# Editing a nanobody against a bacterial nucleotidyltransferase

The target was a nucleotidyltransferase family protein from Propionibacteriaceae, possibly a single domain of it.

Target sequence: MDATLLADIDRRAAIEATSRSSVIRAALQAYLAGAPRGVLKISADSLRRIAEIGDRYGLASLEVFGSVAAGTATPASDVDLLYELRPGRRLGWEIEDLTAELAEVFGRPVDLVARTALHPRLKDAVLNQAQAIYAT

Starting nanobody: EVQLVESGGGLVQPGGSLRLSCAASGGTYSIKVMGWFRQAPGKEREFVAAILVRRGITAYADSVKGRFTISADNSKNTAYLQMNSLKPEDTAVYYCAKKDALGNEDWGQGTLVTVSS

Modelled complex:
Amino acid sequence: MDATLLADIDRRAAIEATSRSSVIRAALQAYLAGAPRGVLKISADSLRRIAEIGDRYGLASLEVFGSVAAGTATPASDVDLLYELRPGRRLGWEIEDLTAELAEVFGRPVDLVARTALHPRLKDAVLNQAQAIYAT
Amino acid sequence: EVQLVESGGGLVQPGGSLRLSCAASGGTYSIKVMGWFRQAPGKEREFVAAILVRRGITAYADSVKGRFTISADNSKNTAYLQMNSLKPEDTAVYYCAKKDALGNEDWGQGTLVTVSS
């Protein structure tokens, strides 16, 4: 383990008021559990497919939130997505097709929520851990 | 057509508790957000609580934090508001609202809560 990595681990341990071995143990436990550590990982192929879908449906943005964005998702977790439409765009029944296409990209169920459905107080709670995966 | 039916309102003494229910039926698109608002006589309608029904993410007005709890039963399209430590200032008509996947908003007819000696 190189000195730069060890220094970063020690810095983290000091910030969290814990030991080097505790930081390493937590990191290894998170890795073995398959949980990302606060960073959403989506393959380049998936991001390309999401961009094609977003363009076709007229999305302005698409964000992941909930357990996937927070790094607490399991393989069985639904993917929570927040969407916004480009100005002047509308969806009707296409919302069901959009949801299904996104579910195919992620290989699991998707819960798709309009950004306009969120009360400002609820929006703050949702966006705290949201990560953009498509934007125009 | 969308219907939201509130229940559980009534008269209660200060310090008491009530549980409001809101059952949503009809509608074309999945319900994503349910919430509660209230309007006291002579005042503007104000936000009380909301929940993102599948994930369970919640938000509250500062005036009710720690006393009120919103929850949802996603399988029944029903939201609940547990109101504890009620004060005379909580007296209002309580309205349920929902938003669907497209952001369309619908409201219930309201249920009266009176907190009085």

Numbering runs sequentially along each chain, without an antibody scheme. The site on the target combined a hydrophobic surface (F65, V113, A117, L118, L122 and V126), an acidic cluster (D78, D80 and D111) and a smaller nonpolar patch around L91 and I95.

All structures and changes in binding were computed, and none was measured. Each candidate carried several edits to the best nanobody so far, called the parent, so any explanation is an inference.

## A59I, A101Y and L102Y

In the starting nanobody, A59 lay against target R121 and L122. In CDR3, the A101 backbone hydrogen-bonded to target Y83, and L102 touched target L91 and I95. With all three enlarged, binding was predicted to weaken. No reliable pose emerged, although crowding was a plausible cause.

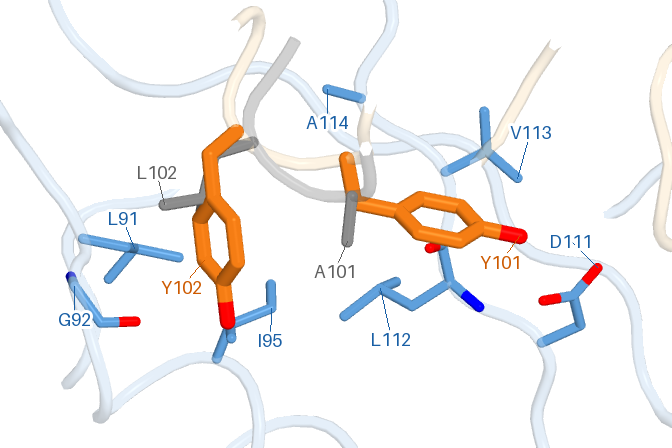
L102Y and A101Y on the parent's pose near target L91, I95 and V113, with old side chains gray, new ones orange and target residues blue. Here and below, any dashes link polar atoms that lie close in one sampled model; the discussion ignores those that don't recur across predictions.

## K32I, L52E and I57M

Binder K32 formed a salt bridge with target D111, while binder L52 and I57 both rested on target F65. Predicted binding was worse than the parent's. The new contacts were uncertain, but removing a charge pair and bringing a carboxylate to a hydrophobic surface could both have been costly.

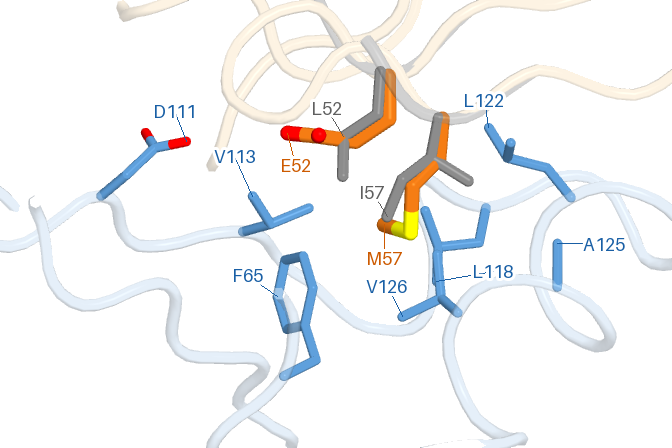
I57M and L52E on the parent's pose, beside target F65, V113 and V126.

## K32E, A101L and L102F

These edits reversed the charge facing target D111 and enlarged the CDR3 residues that met target Y83, L91 and I95. The computed outcome was a loss of binding. The nanobody could not be placed with confidence; repulsion between its E32 and target D111 may have contributed.

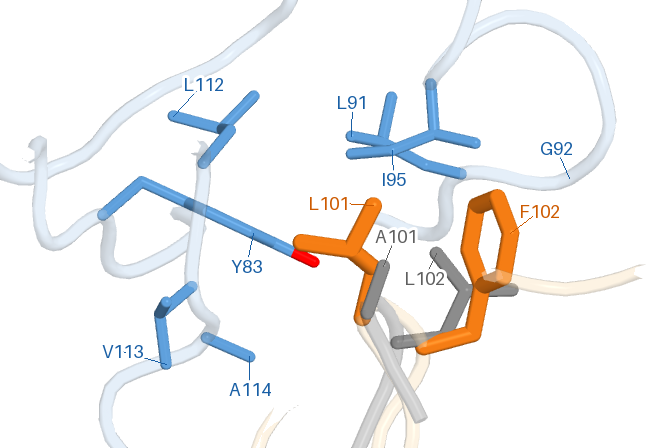
L102F and A101L on the parent's pose, near target Y83, L91 and I95.

## V33T and A101P

Binder V33 sat against target A117 and L122, and binder A101 reached target Y83 through its backbone. Once these edits were introduced, modelled binding weakened, and the geometry was left unsettled. Threonine may have put a hydroxyl in nonpolar surroundings, while proline, which restricts the backbone and lacks an amide hydrogen, may have disturbed CDR3.

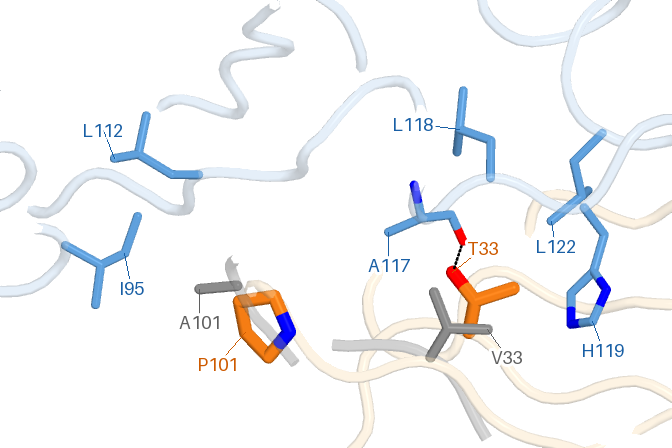
A101P and V33T with target I95, A117 and L122.

## K32R, R54K and R55L

Three binder salt bridges to the acidic cluster began at these positions: K32 paired with target D111, R54 with target D78 and also D111, and R55 with target D80. The candidate was predicted to bind less well than the parent. No dependable structure showed why, but leucine cannot form a salt bridge, and exchanging lysine and arginine alters reach and hydrogen-bond geometry.

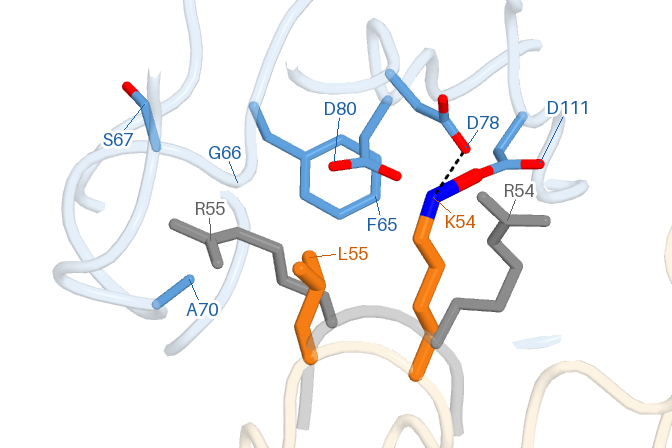
R55L and R54K with target D78, D80 and D111.

## A50L, L52I and G103L

Binder A50 only grazed target L122, and binder G103 brushed target A114, T116 and A117. Binder L52 lay on target F65 and V113. The result was a predicted loss of binding, without a trustworthy pose. The two small residues may have had less spare room than their light contacts suggested.

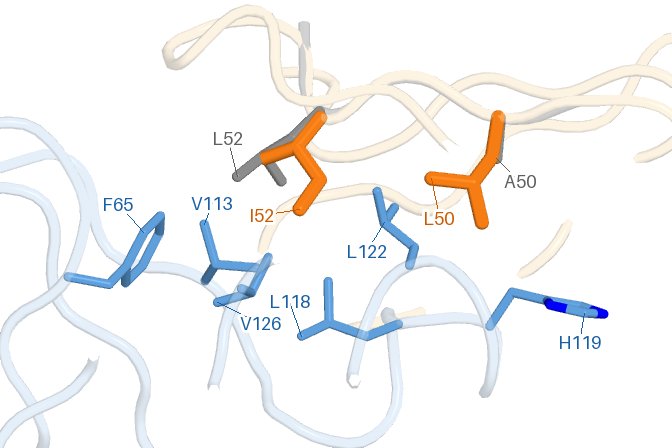
L52I and A50L on the parent's pose, near target F65, V113 and L122.

## V33I, I57M and K99M

In the binder, V33 touched target A117 and L122, I57 touched target F65, L122 and V126, and K99 lay on target A117 while hydrogen-bonding to the target's T116 backbone. With these edits, binding was predicted to improve greatly, and the candidate became the parent.

I33 added a contact with target L118, and M57 exchanged target L122 for A125. M99 kept target A117 but lost the hydrogen bond, and binder R54 lost its salt bridge to target D111. Better nonpolar packing probably outweighed these losses, though no single edit could be credited.

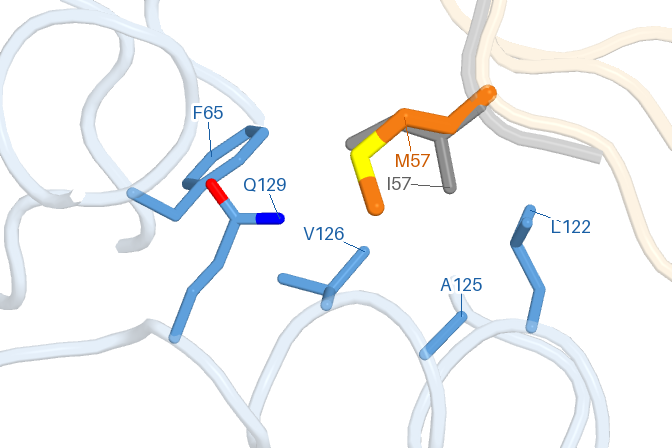
I57M among target F65, L122, A125 and V126.

## A59S and L102E

Binder A59 met target R121 and L122, and binder L102 covered target L91 and I95. Predicted binding was far worse than that of the new parent. The contacts could not be established, but a charged glutamate was probably ill suited to the nonpolar patch.

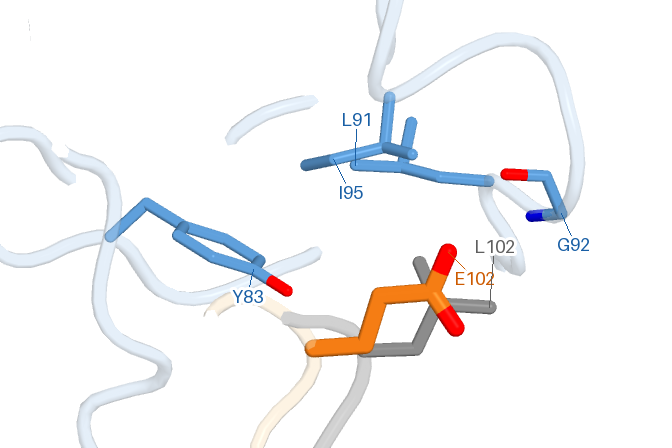
L102E beside target L91, G92 and I95.

## T28V, Y29E and M57Y

In CDR1, T28 touched target W93, and Y29 spanned target G92, W93 and I95. Binder M57 lay on target F65, A125 and V126. The outcome was a large computed loss of binding, with no convincing placement of the nanobody. Glutamate may have sacrificed the ring's packing, and tyrosine may have fitted poorly where flexible methionine had been.

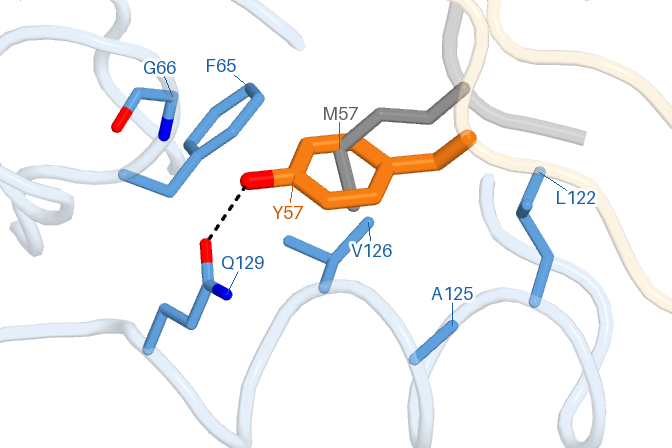
M57Y with target F65, A125 and V126.

## K32M and L102V

Binder K32 paired with target D111 and leaned on target V113, while binder L102 reached target L91 and I95. When both were replaced, modelled binding fell sharply. The pose was uncertain, but methionine lacks the charge and valine the length of the residue it replaced, and either could have mattered.

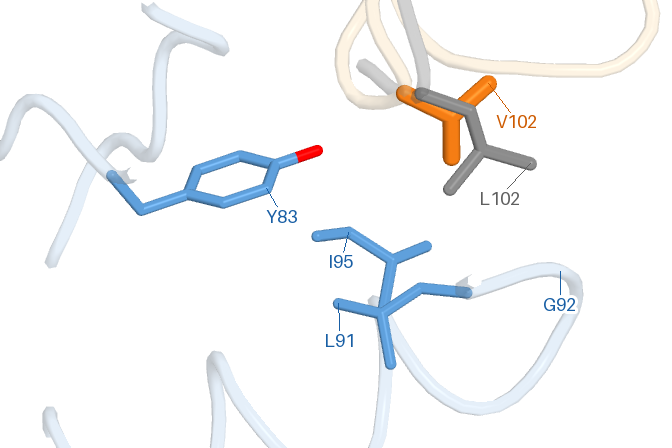
L102V near target Y83, L91 and I95.

## M57I and M99W

The first edit restored isoleucine where binder M57 touched target F65, A125 and V126; the second put tryptophan where binder M99 touched target A117. Predicted binding was better than the parent's, and both edits were carried forward.

I57 kept target F65 and V126, W99 kept target A117, and binder L52 traded target V113 for V126. The broad indole may have buried more surface, but the contacts did not clearly explain the gain or separate the two edits.

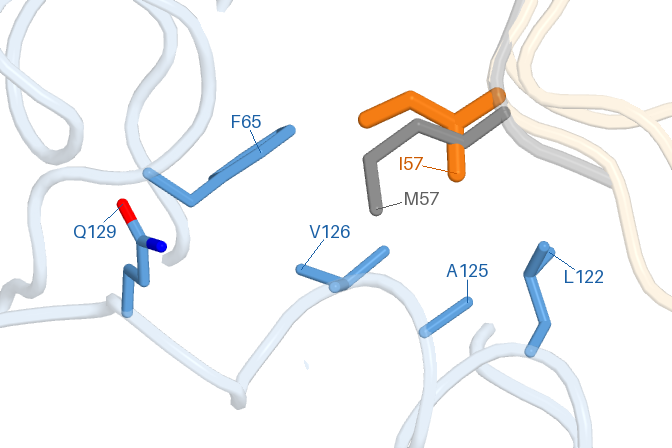
M57I among target F65, A125 and V126.

## Y29N, R54K and L102H

Binder Y29 and L102 shared the patch around target G92 and I95, and binder R54 paired with target D78. The predicted outcome was a large loss of binding.

N29 made no lasting contact, and H102 gave up target L91 while gaining a hydrogen bond to the target's G92 backbone. K54 preserved the salt bridge, but binder L52 shifted from target L122 and V126 to V113. Lost nonpolar packing seemed the likeliest cause.

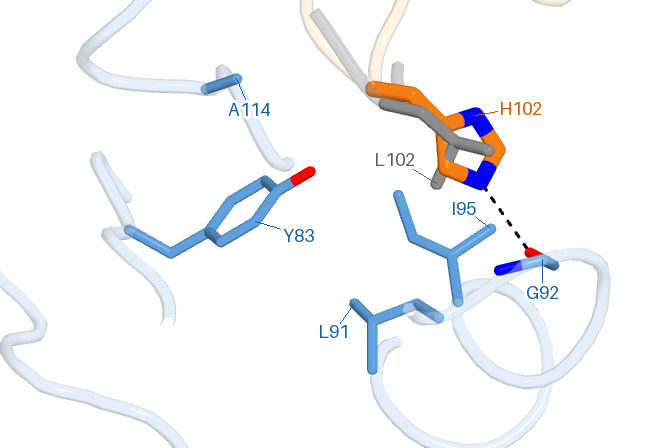
L102H with target L91, G92 and I95.

## K32Q, L52V and I57L

Binder K32 supplied the salt bridge to target D111, and binder L52 and I57 together covered target F65, L122 and V126. With these edits, binding was expected to weaken greatly.

Q32 retained only target V113, V52 retained only target L122, and L57 added target Q129. Binder R54 regained its bridge to target D111, which apparently did not compensate for the missing charge and reduced packing.

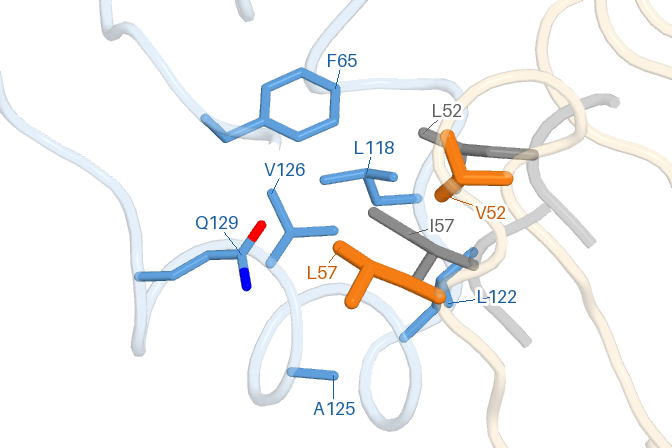
I57L and L52V with target F65, L122, V126 and Q129.

## I33M, R54Y and I57F

In the binder, I33 touched target A117, L118 and L122, R54 paired with target D78, and I57 met target F65 and V126. Computed binding fell far below the parent's.

M33 exchanged target A117 for H119, Y54 lost the salt bridge and merely skimmed target D111, and F57 added target G66. Binder L52 and L102 lost target V126 and L91, respectively. Both the lost charge pair and the disturbed packing probably contributed.

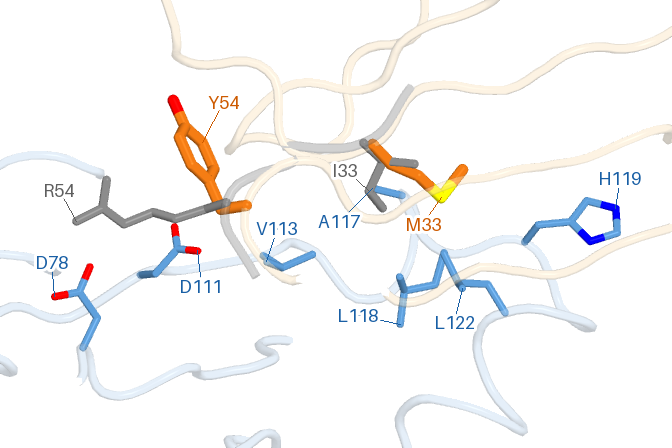
I33M and R54Y with target D78, D111, A117 and H119.

## Y29L, K32P and A101W

On the binder side, Y29 lay on target G92 and I95, K32 paired with target D111, and the A101 backbone bonded to target Y83. A large loss of binding was predicted, and no credible arrangement was found. Proline removed the charge and may have distorted CDR1, while tryptophan may have been too bulky.

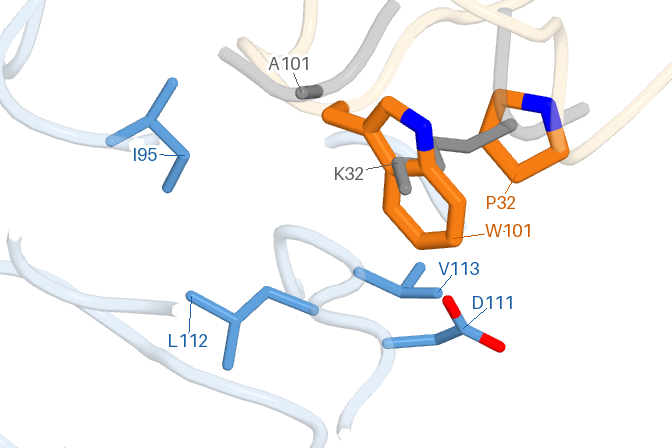
A101W and K32P near target I95, D111 and V113.

## I33G, R54M and T58Y

Binder I33 nestled against target A117, L118 and L122, binder R54 paired with target D78, and binder T58 scarcely reached target L122 and A125. After these edits, predicted binding was much weaker. The new contacts remained unknown, but losing both a hydrophobic side chain and a charge pair offered a likely explanation.

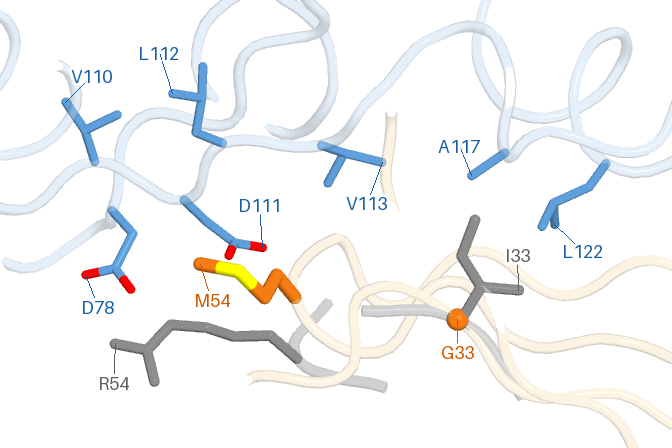
I33G and R54M on the parent's pose, near target D78, A117 and L122.

## What the target wants from a binder

The best design was the candidate made with M57I and M99W. It differed from the start only by V33I and K99W, had a confidently modelled interface, and was predicted to bind far better.

Final nanobody: EVQLVESGGGLVQPGGSLRLSCAASGGTYSIKIMGWFRQAPGKEREFVAAILVRRGITAYADSVKGRFTISADNSKNTAYLQMNSLKPEDTAVYYCAKWDALGNEDWGQGTLVTVSS

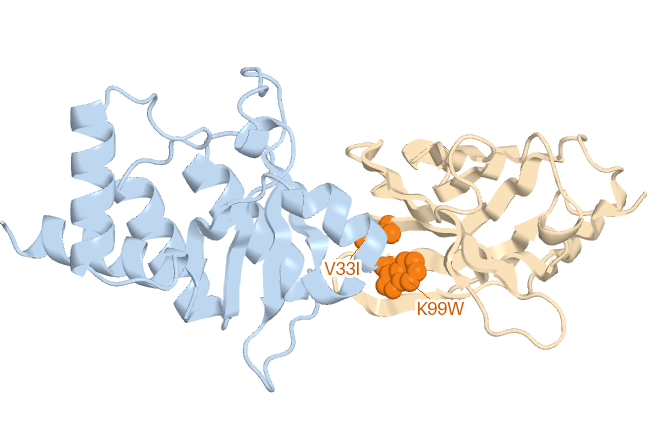
The final complex, with the target pale blue, the binder pale orange and the side chains from V33I and K99W as orange spheres.

The predictions favored nonpolar binder residues over the target's hydrophobic surface: I33 and W99 at target A117, and L52 and I57 at target F65 and V126. Methionine at binder positions 57 and 99 also appeared in an improved candidate. Binder Y29 and L102 covered the smaller patch around target I95.

Positive charges were favored opposite the acidic cluster, with binder K32, R54 and R55 pairing with target D111, D78 and D80, respectively. The binder's A101 backbone engaged target Y83. Its framework residues F37, F47, Y60 and D62, which were never edited, met target H119 or R121.

The predictions disfavored candidates that removed those positive charges, made hydrophobic contacts polar or shorter, or enlarged binder A50, A59, A101 or G103. Because the edits always came in groups, these preferences apply more firmly to the combinations than to any one position.